The target is a DksA/TraR C4-type zinc finger domain-containing protein, possibly a single domain of a longer chain. Its site is mostly helical, with small hydrophobic patches set among charged side chains, and the partner is a 68-residue minibinder with two helices.

Target sequence: MLSKEKIDFYRRKLEEEERAILKEIEEGKQKMDFGDDVDSFEEEADEAEEESTRLGIDAVLTERLNHIRIALGKIQDGTYGTCAKCGAEIEEEVLNVAPESDFCRTCKAKEQKPSAK

Starting binder: SILREIIIIYMREQMRPVKRLLRSAIIALRKGKRSLFFWYVRAAIGYLERTLENIEEAIEAYEEEESQ

This is the structural model for those sequences.
């Protein structure tokens, strides 16, 4: 259903976001390495808290980068635009805001409902 | 109508990563890592700016289709 022109549009958006996220990740690594007043830093005493801080940077941006790269791979494989949960075509309106999306509108709405617990 | 619903869903999806970045900022501040604290806050702001930009572009794409 997606035209070649629309797929090219989404690919360019994904590539721009990939570049921006990689730049952000690189900046964060520099701040972890250089920008600390570490006189009170005690790696032995707070290893779990330090791990959580490091994962915070890597987890958020890395997770988004991973979704972007998966979407780019789907464009190359010719499978882009199919909902990974229900198999329906993903609406163009969804891809316009989030070209890295794996789910259609309906499946996204279901994920946002609170769990029973 | 459908575009509005999709934007709302998208905004809710962005809340989680933004909250995580701000939580990491608080952790960095508690550890006395001032430069890292500011970086986390700026990263959260950048995430929201990209979110806004994506919404604006999606509205433009929708309006282009309407004008054809």
């Amino acid at each position: 259903m997606l035209s070649k022109e629309k797929i090219d549009f989404y690919r360019r958006k994904l590539e721009e976001e990939e570049r921006a996220i990689l730049k952000e990740i690189e900046e964060g690594k520099q701040k972890m390495d250089f920008g600390d007043d570490v006189d009170s830093f005690e790696e032995e005493a707070d290893e779990a808290e330090e791990e959580s801080t490091r994962l915070g940077i890597d987890a958020v941006l890395t997770e988004r980068l991973n979704h972007i790269r998966i979407a780019l791979g789907k464009i190359q494989d010719g499978t882009y635009g199919t909902c990974a949960k229900c198999g329906a075509e993903i609406e163009e309106e969804v891809l316009n805001v989030a070209p890295e999306s794996d789910f259609c509108r309906t499946c996204k709405a279901k994920e946002q409902k609170p769990s029973a617990k | 109508s459908i575009l509005r619903e999709i934007i709302i869903i998208y905004m809710r999806e962005q809340m989680r990563p933004v909250k995580r970045l701000l939580r990491s900022a608080i952790i960095a501040l508690r550890k006395g890592k001032r430069s890292l604290f500011f970086w986390y806050v700026r990263a959260a702001i950048g995430y929201l700016e990209r979110t806004l930009e994506n919404i604006e572009e999606a509205i433009e794409a929708y309006e282009e289709e309407e004008s054809q």

All structures and binding effects here are model predictions, so experiments could tell a different story. Substitutions are always in the binder, and each variant is compared with the parent sequence, the best design up to that point.

What does Gly32Asn do in the loop between the binder's helices?

Result: The prediction is essentially unchanged, and the parent sequence stays. Glycine only grazes the target's Asp37, and asparagine finds no lasting partner, so its amide seems to have little to offer here.

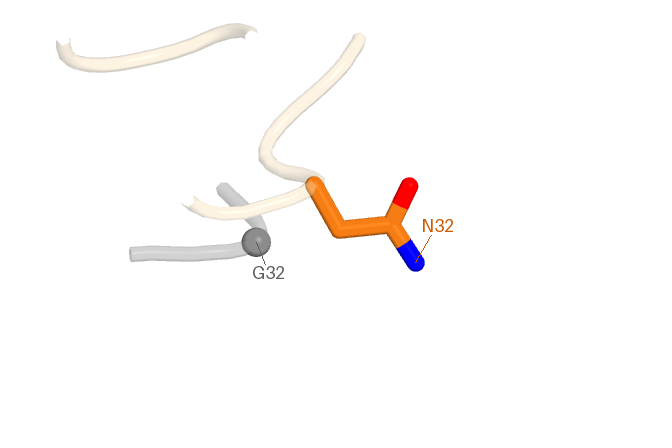
Gly32Asn, with no target residue near enough to draw; close-ups show the old side chain in gray, the new in orange and target residues in blue. These views use one predicted model apiece and draw its polar contacts as dashes; the text counts only contacts that most of the models share.

How does Tyr47Trp fare in the second helix?

Result: It is expected to enhance affinity and is carried forward. Tyrosine lies against the target's Val60 and Arg64, while tryptophan also reaches Leu61. The larger ring probably covers this hydrophobic patch better, outweighing losses elsewhere, including the salt bridge from binder Arg20 to target Glu63.

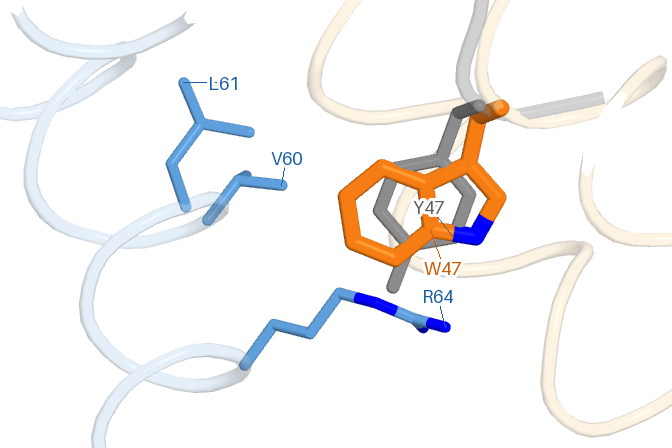
Tyr47Trp with target Val60, Leu61 and Arg64.

And the opposite exchange in the same helix, Trp39Tyr?

Result: This variant comes out behind in the prediction. Tryptophan spans the target's Glu24, Glu27, Gly28, Lys31, Ile57 and Leu61. Tyrosine hydrogen-bonds to the Glu24 backbone but gives up Glu27 and Leu61, suggesting that the bond does not fully repay the lost surface.

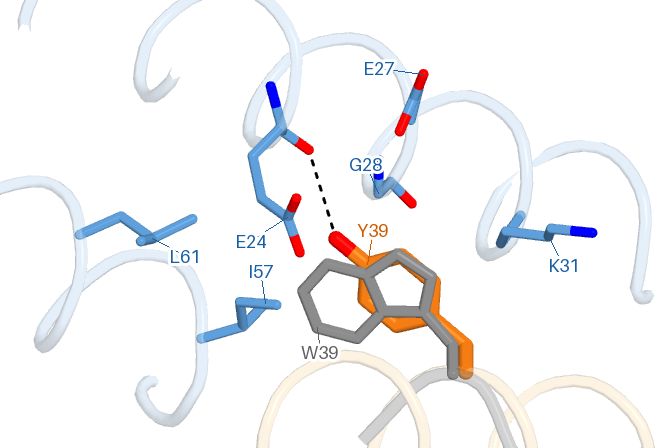
Trp39Tyr with target Glu24, Glu27, Gly28, Lys31, Ile57 and Leu61.

Does Ser24Asn, in the first helix, make a difference?

Result: Predicted affinity stays about level, and the substitution is not kept. Serine brushes the target's Gly56, and asparagine brushes Ile57 as well, touches probably too light to matter.

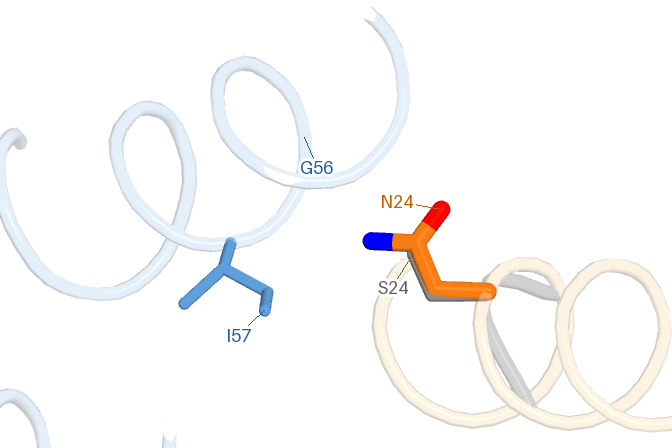
Ser24Asn with target Gly56 and Ile57.

What about Lys33Pro + Tyr62Trp, in the loop and second helix?

Result: The pair brings a predicted loss. Position 33 trades a faint contact with target Asp37 for one with target Lys31, and neither ring at 62 engages the target steadily. Farther away, binder Ile2 leaves target Arg105 and binder Ala58 leaves target Val97, but neither substitution can be singled out.

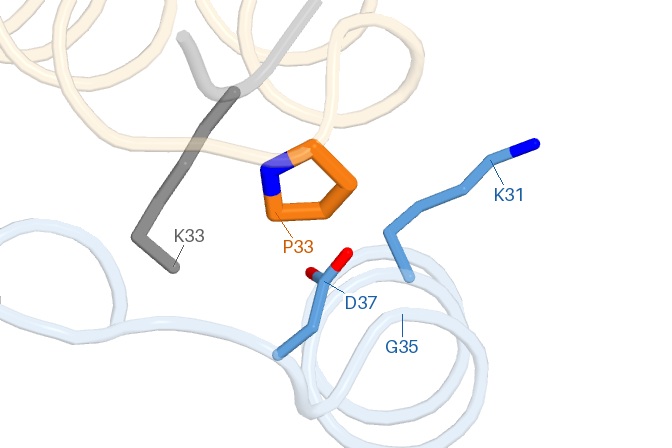
Lys33Pro with target Lys31, Gly35 and Asp37.

What happens with Ile9Met + Trp39Tyr, one in each helix?

Result: Together they are expected to reduce affinity. Methionine keeps isoleucine's contacts with the target's Lys108, Ala109 and Gln112 and adds Arg105, while tyrosine again misses Leu61. Since Trp39Tyr falls behind alone, methionine's share is unclear.

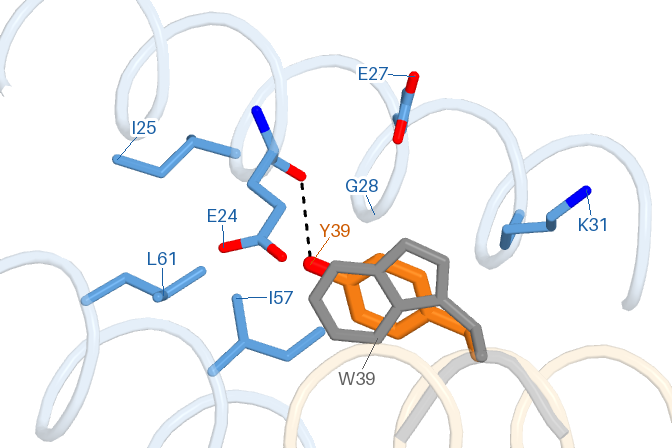
Trp39Tyr with target Glu24, Gly28, Lys31, Ile57 and Leu61.

How does Asn54Leu affect the second helix's fit?

Result: The prediction puts it behind. Both side chains rest against the target's Val97, so the contacts do not explain the loss. Nearby target Lys13, Glu17 and Arg64 may favor a polar amide.

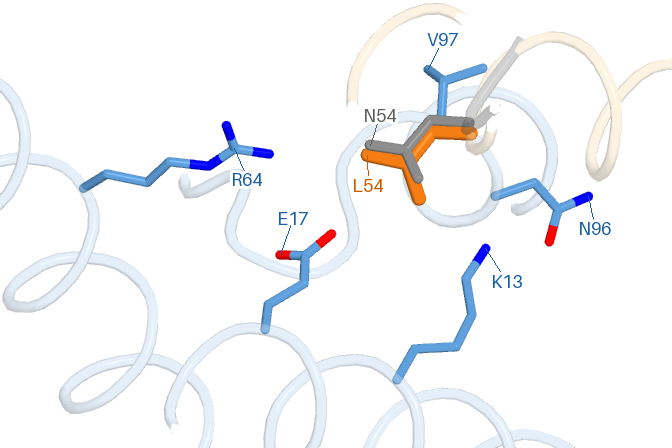
Asn54Leu with target Lys13, Glu17, Arg64, Asn96 and Val97.

Where does Pro17Ala + Trp39Tyr land?

Result: It draws roughly even in the prediction, leaving the parent sequence in place. Alanine, like proline, only skims the target's Val60. Tyrosine still lacks Leu61, but binder Arg20 regains its salt bridge to target Glu63. Removing a proline may steady the first helix enough to offset the smaller ring.

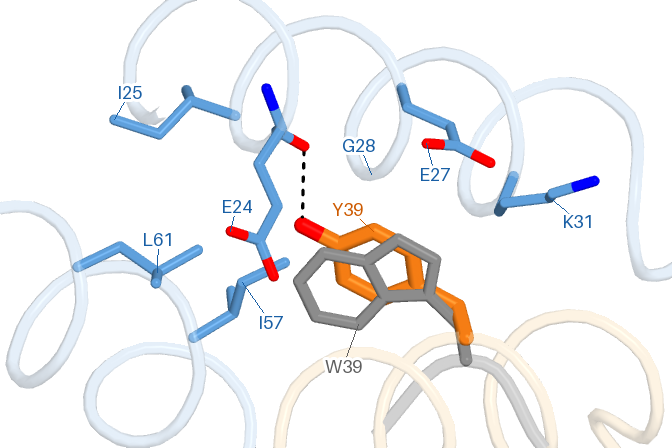
Trp39Tyr with target Glu24, Glu27, Gly28, Lys31, Ile57 and Leu61.

What comes of Leu36Pro, near the start of the second helix?

Result: The outcome is a predicted loss. Proline keeps leucine's contact with the target's Met32, which binder Trp39 now touches too. The contacts give no clear cause, though leucine's shape may suit this spot better.

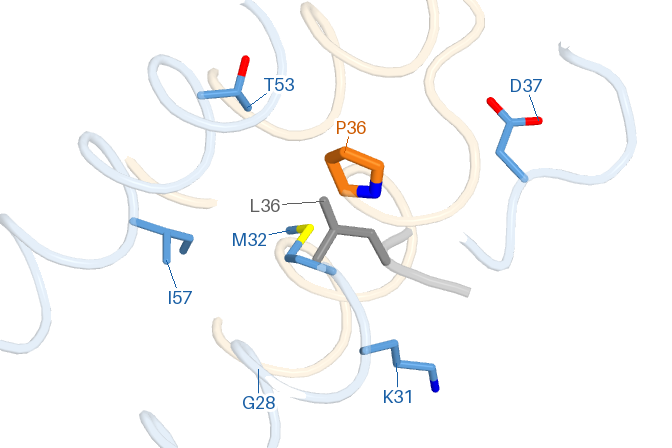
Leu36Pro with target Lys31, Met32, Asp37 and Ile57.

What follows from Tyr40Ile, one turn along?

Result: It is expected to reduce affinity. Isoleucine still touches the target's Ile57 but has no hydroxyl to hydrogen-bond with that residue's backbone. Binder Trp39 and Trp47 also lose target Leu61, so tyrosine may help position its aromatic neighbors.

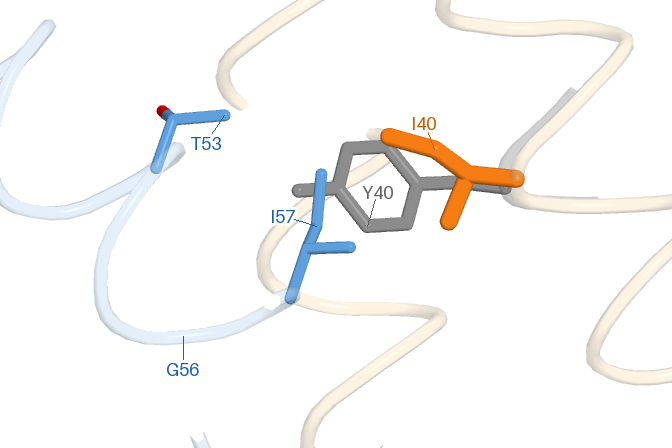
Tyr40Ile with target Thr53, Gly56 and Ile57.

How does Ile9Val + Leu36Phe compare?

Result: The variant falls behind in the prediction. The shorter valine holds the target's Gln112, including the backbone hydrogen bond, but loses Lys108 and Ala109. Phenylalanine meets target Met32 as leucine does. Lost reach at position 9 is a plausible cause, though it is not tested alone.

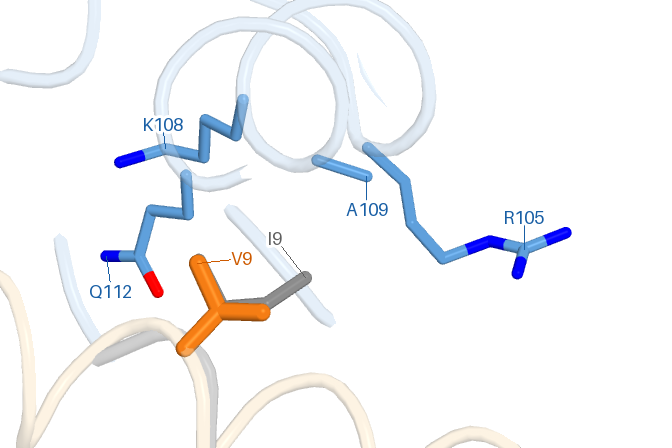
Ile9Val with target Arg105, Lys108, Ala109 and Gln112.

What about shifting charge with Leu36Lys + Glu65Gln?

Result: Affinity is predicted to drop. Lysine keeps the target's Met32 and hydrogen-bonds to Thr53, while glutamine replaces like-charge encounters with target Glu92 and Glu93 with a hydrogen bond to Glu92. These attractive changes leave the loss unexplained, although binder Arg42 now sits near the similarly charged target Lys31.

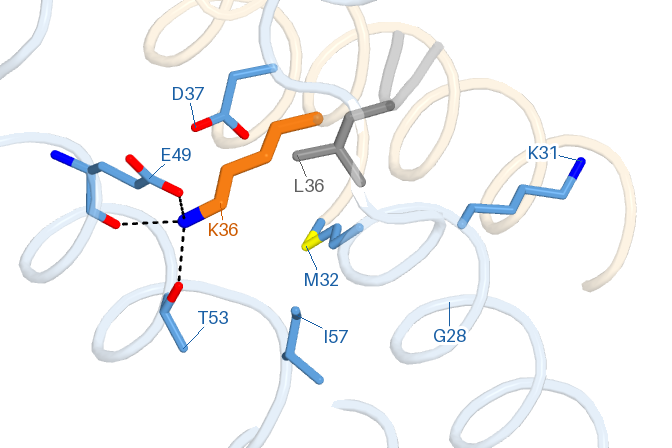
Leu36Lys with target Lys31, Met32, Thr53 and Ile57.

What do the aromatic exchanges Tyr40Phe + Trp47Phe produce?

Result: They produce a predicted loss. Phe40 touches the target's Thr53 instead of Ile57 and cannot make the backbone hydrogen bond. Phe47 retains target Val60, Leu61 and Arg64, but with a smaller ring. Either could contribute, and the missing hydroxyl echoes Tyr40Ile.

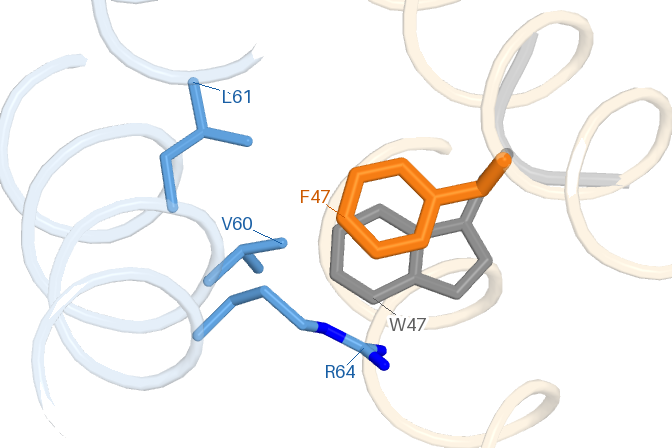
Trp47Phe with target Val60, Leu61 and Arg64.

How is Ala58His received, later in the second helix?

Result: It comes out behind in the prediction. Histidine keeps alanine's contacts with the target's Asn96 and Val97 and adds Glu93, with a hydrogen bond to its backbone. Added contacts do not account for a loss, but burying a bulky polar ring here may be costly.

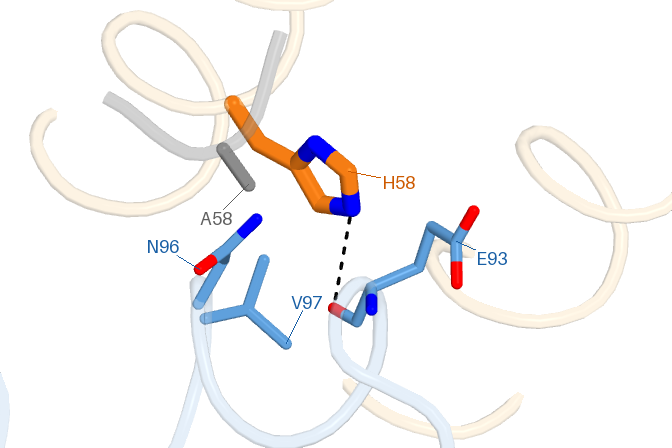
Ala58His with target Glu93, Asn96 and Val97.

What is the effect of Ile6Val + Gly46Arg, one in each helix?

Result: The pair gives a predicted gain and joins Trp47 in the parent sequence. Valine preserves isoleucine's contacts with the target's Glu93, Val94 and Arg105. Where glycine had no steady partner, arginine lies along target Glu24 and forms a salt bridge. That pairing is a likely contributor, as is better helix formation without glycine, but neither substitution is isolated.

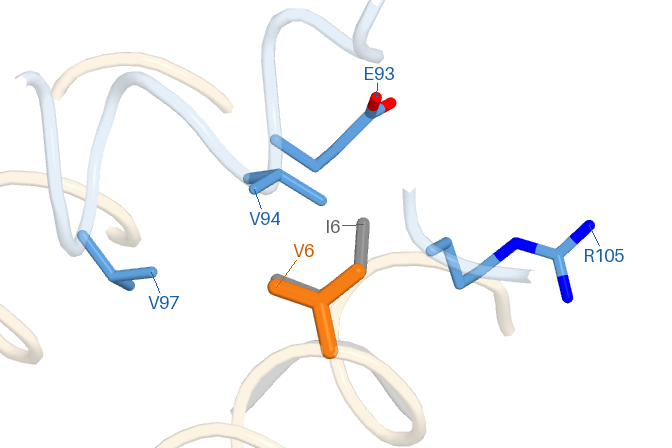
Ile6Val with target Glu93, Val94, Val97 and Arg105.

How does Ile9Met + Trp39Tyr behave on this parent sequence?

Result: The predicted loss is large. Methionine gains the target's Arg105 but loses the backbone hydrogen bond to Gln112, and binder Ile2 and Glu5 no longer nestle against Arg105. Tyrosine loses target Ile57 and Leu61, and binder Tyr40 drops its hydrogen bond to Ile57. Both helices appear to loosen together.

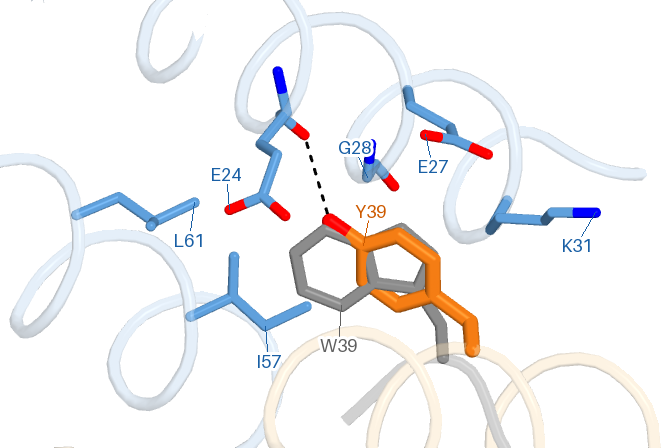
Trp39Tyr with target Glu24, Glu27, Gly28, Lys31, Ile57 and Leu61.

And Trp39Tyr + Ala61Ile?

Result: There is no clear predicted change, so the parent sequence stands. Tyrosine again leaves the target's Ile57 and Leu61, and binder Tyr40 loses its hydrogen bond. Alanine hardly reaches target Asn96, whereas isoleucine settles against it and Phe9, which may compensate.

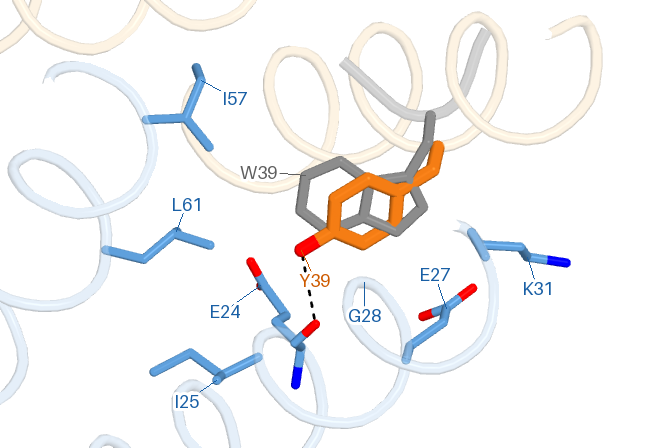
Trp39Tyr with target Glu24, Glu27, Gly28, Lys31, Ile57 and Leu61.

What does Ile9Met + Lys33Glu bring?

Result: It is expected to reduce affinity. Methionine adds the target's Arg105 and keeps its other contacts. Lysine lies against target Asp37, but glutamate only grazes Asp36 and Asp37, as might be expected of an acid facing an acidic loop. Binder Tyr40 also loses its hydrogen bond, and the blame cannot be divided.

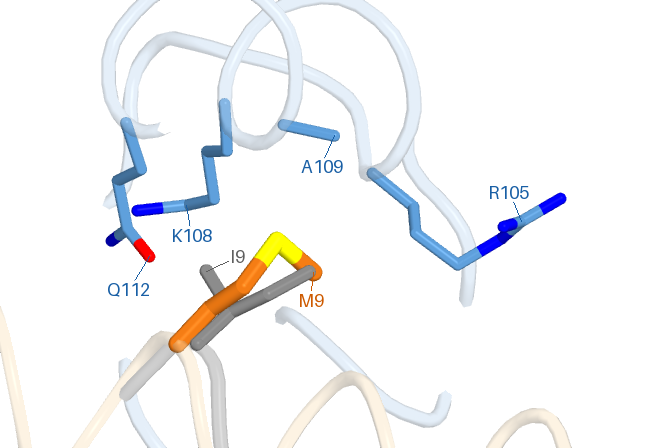
Ile9Met with target Arg105, Lys108, Ala109 and Gln112.

How does Ser24Asn + Trp39Tyr turn out?

Result: The prediction is about even, and neither substitution is kept. Serine skims the target's Leu55, while asparagine sits against Gly56. Tyrosine bonds to the target's Glu24 backbone and retains Ile57 but not Leu61, and binder Tyr40 loses its hydrogen bond. These changes may roughly cancel, so tyrosine at 39 is not always costly.

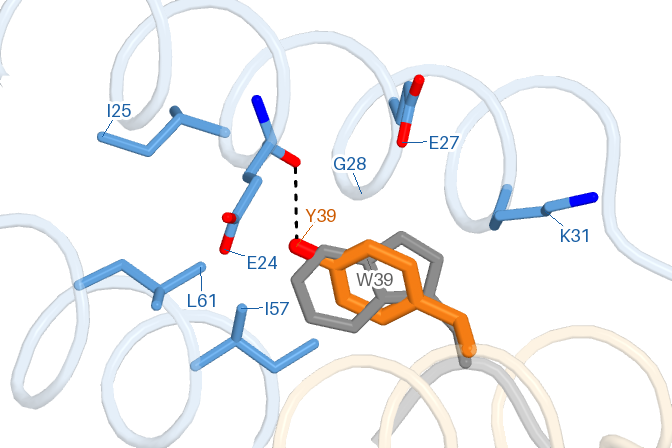
Trp39Tyr with target Glu24, Glu27, Gly28, Lys31, Ile57 and Leu61.

The best design overall carries Ile6Val + Gly46Arg + Tyr47Trp. It comes out far ahead of the starting binder in the prediction, with a confidently modelled interface.

Final binder: SILREVIIIYMREQMRPVKRLLRSAIIALRKGKRSLFFWYVRAAIRWLERTLENIEEAIEAYEEEESQ

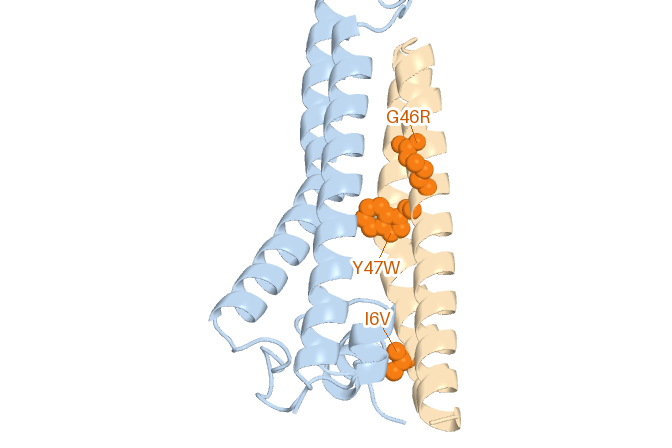
The final complex, with the target in pale blue, the binder in pale orange and the side chains that differ from the start as orange spheres.

What, then, does this target want? The predictions favor an aromatic cluster on the binder's second helix: Trp47 over target Val60, Leu61 and Arg64, Trp39 reaching from target Gly28 and Lys31 to Ile57 and Leu61, and Tyr40 hydrogen-bonded to the target's Ile57 backbone. Beside it they favor Arg46 opposite target Glu24, with leucine at 36 against target Met32, and polar Asn54 and small Ala58 against target Val97.

On the first helix, the favored design has Val6 against target Val94 and Ile9 reaching target Lys108, Ala109 and Gln112, although substitutions at both positions are tested only in pairs. Binder Glu5, Glu13 and Glu57 keep salt bridges to target Arg105, Lys108 and Lys13, respectively.

The predictions discourage shrinking the tryptophans, removing the Tyr40 hydroxyl, replacing Leu36, and placing leucine at 54 or histidine at 58. More tentatively, they disfavor methionine or valine at 9 and an acid at 33. An extra hydrogen bond alone is no assurance of a predicted gain.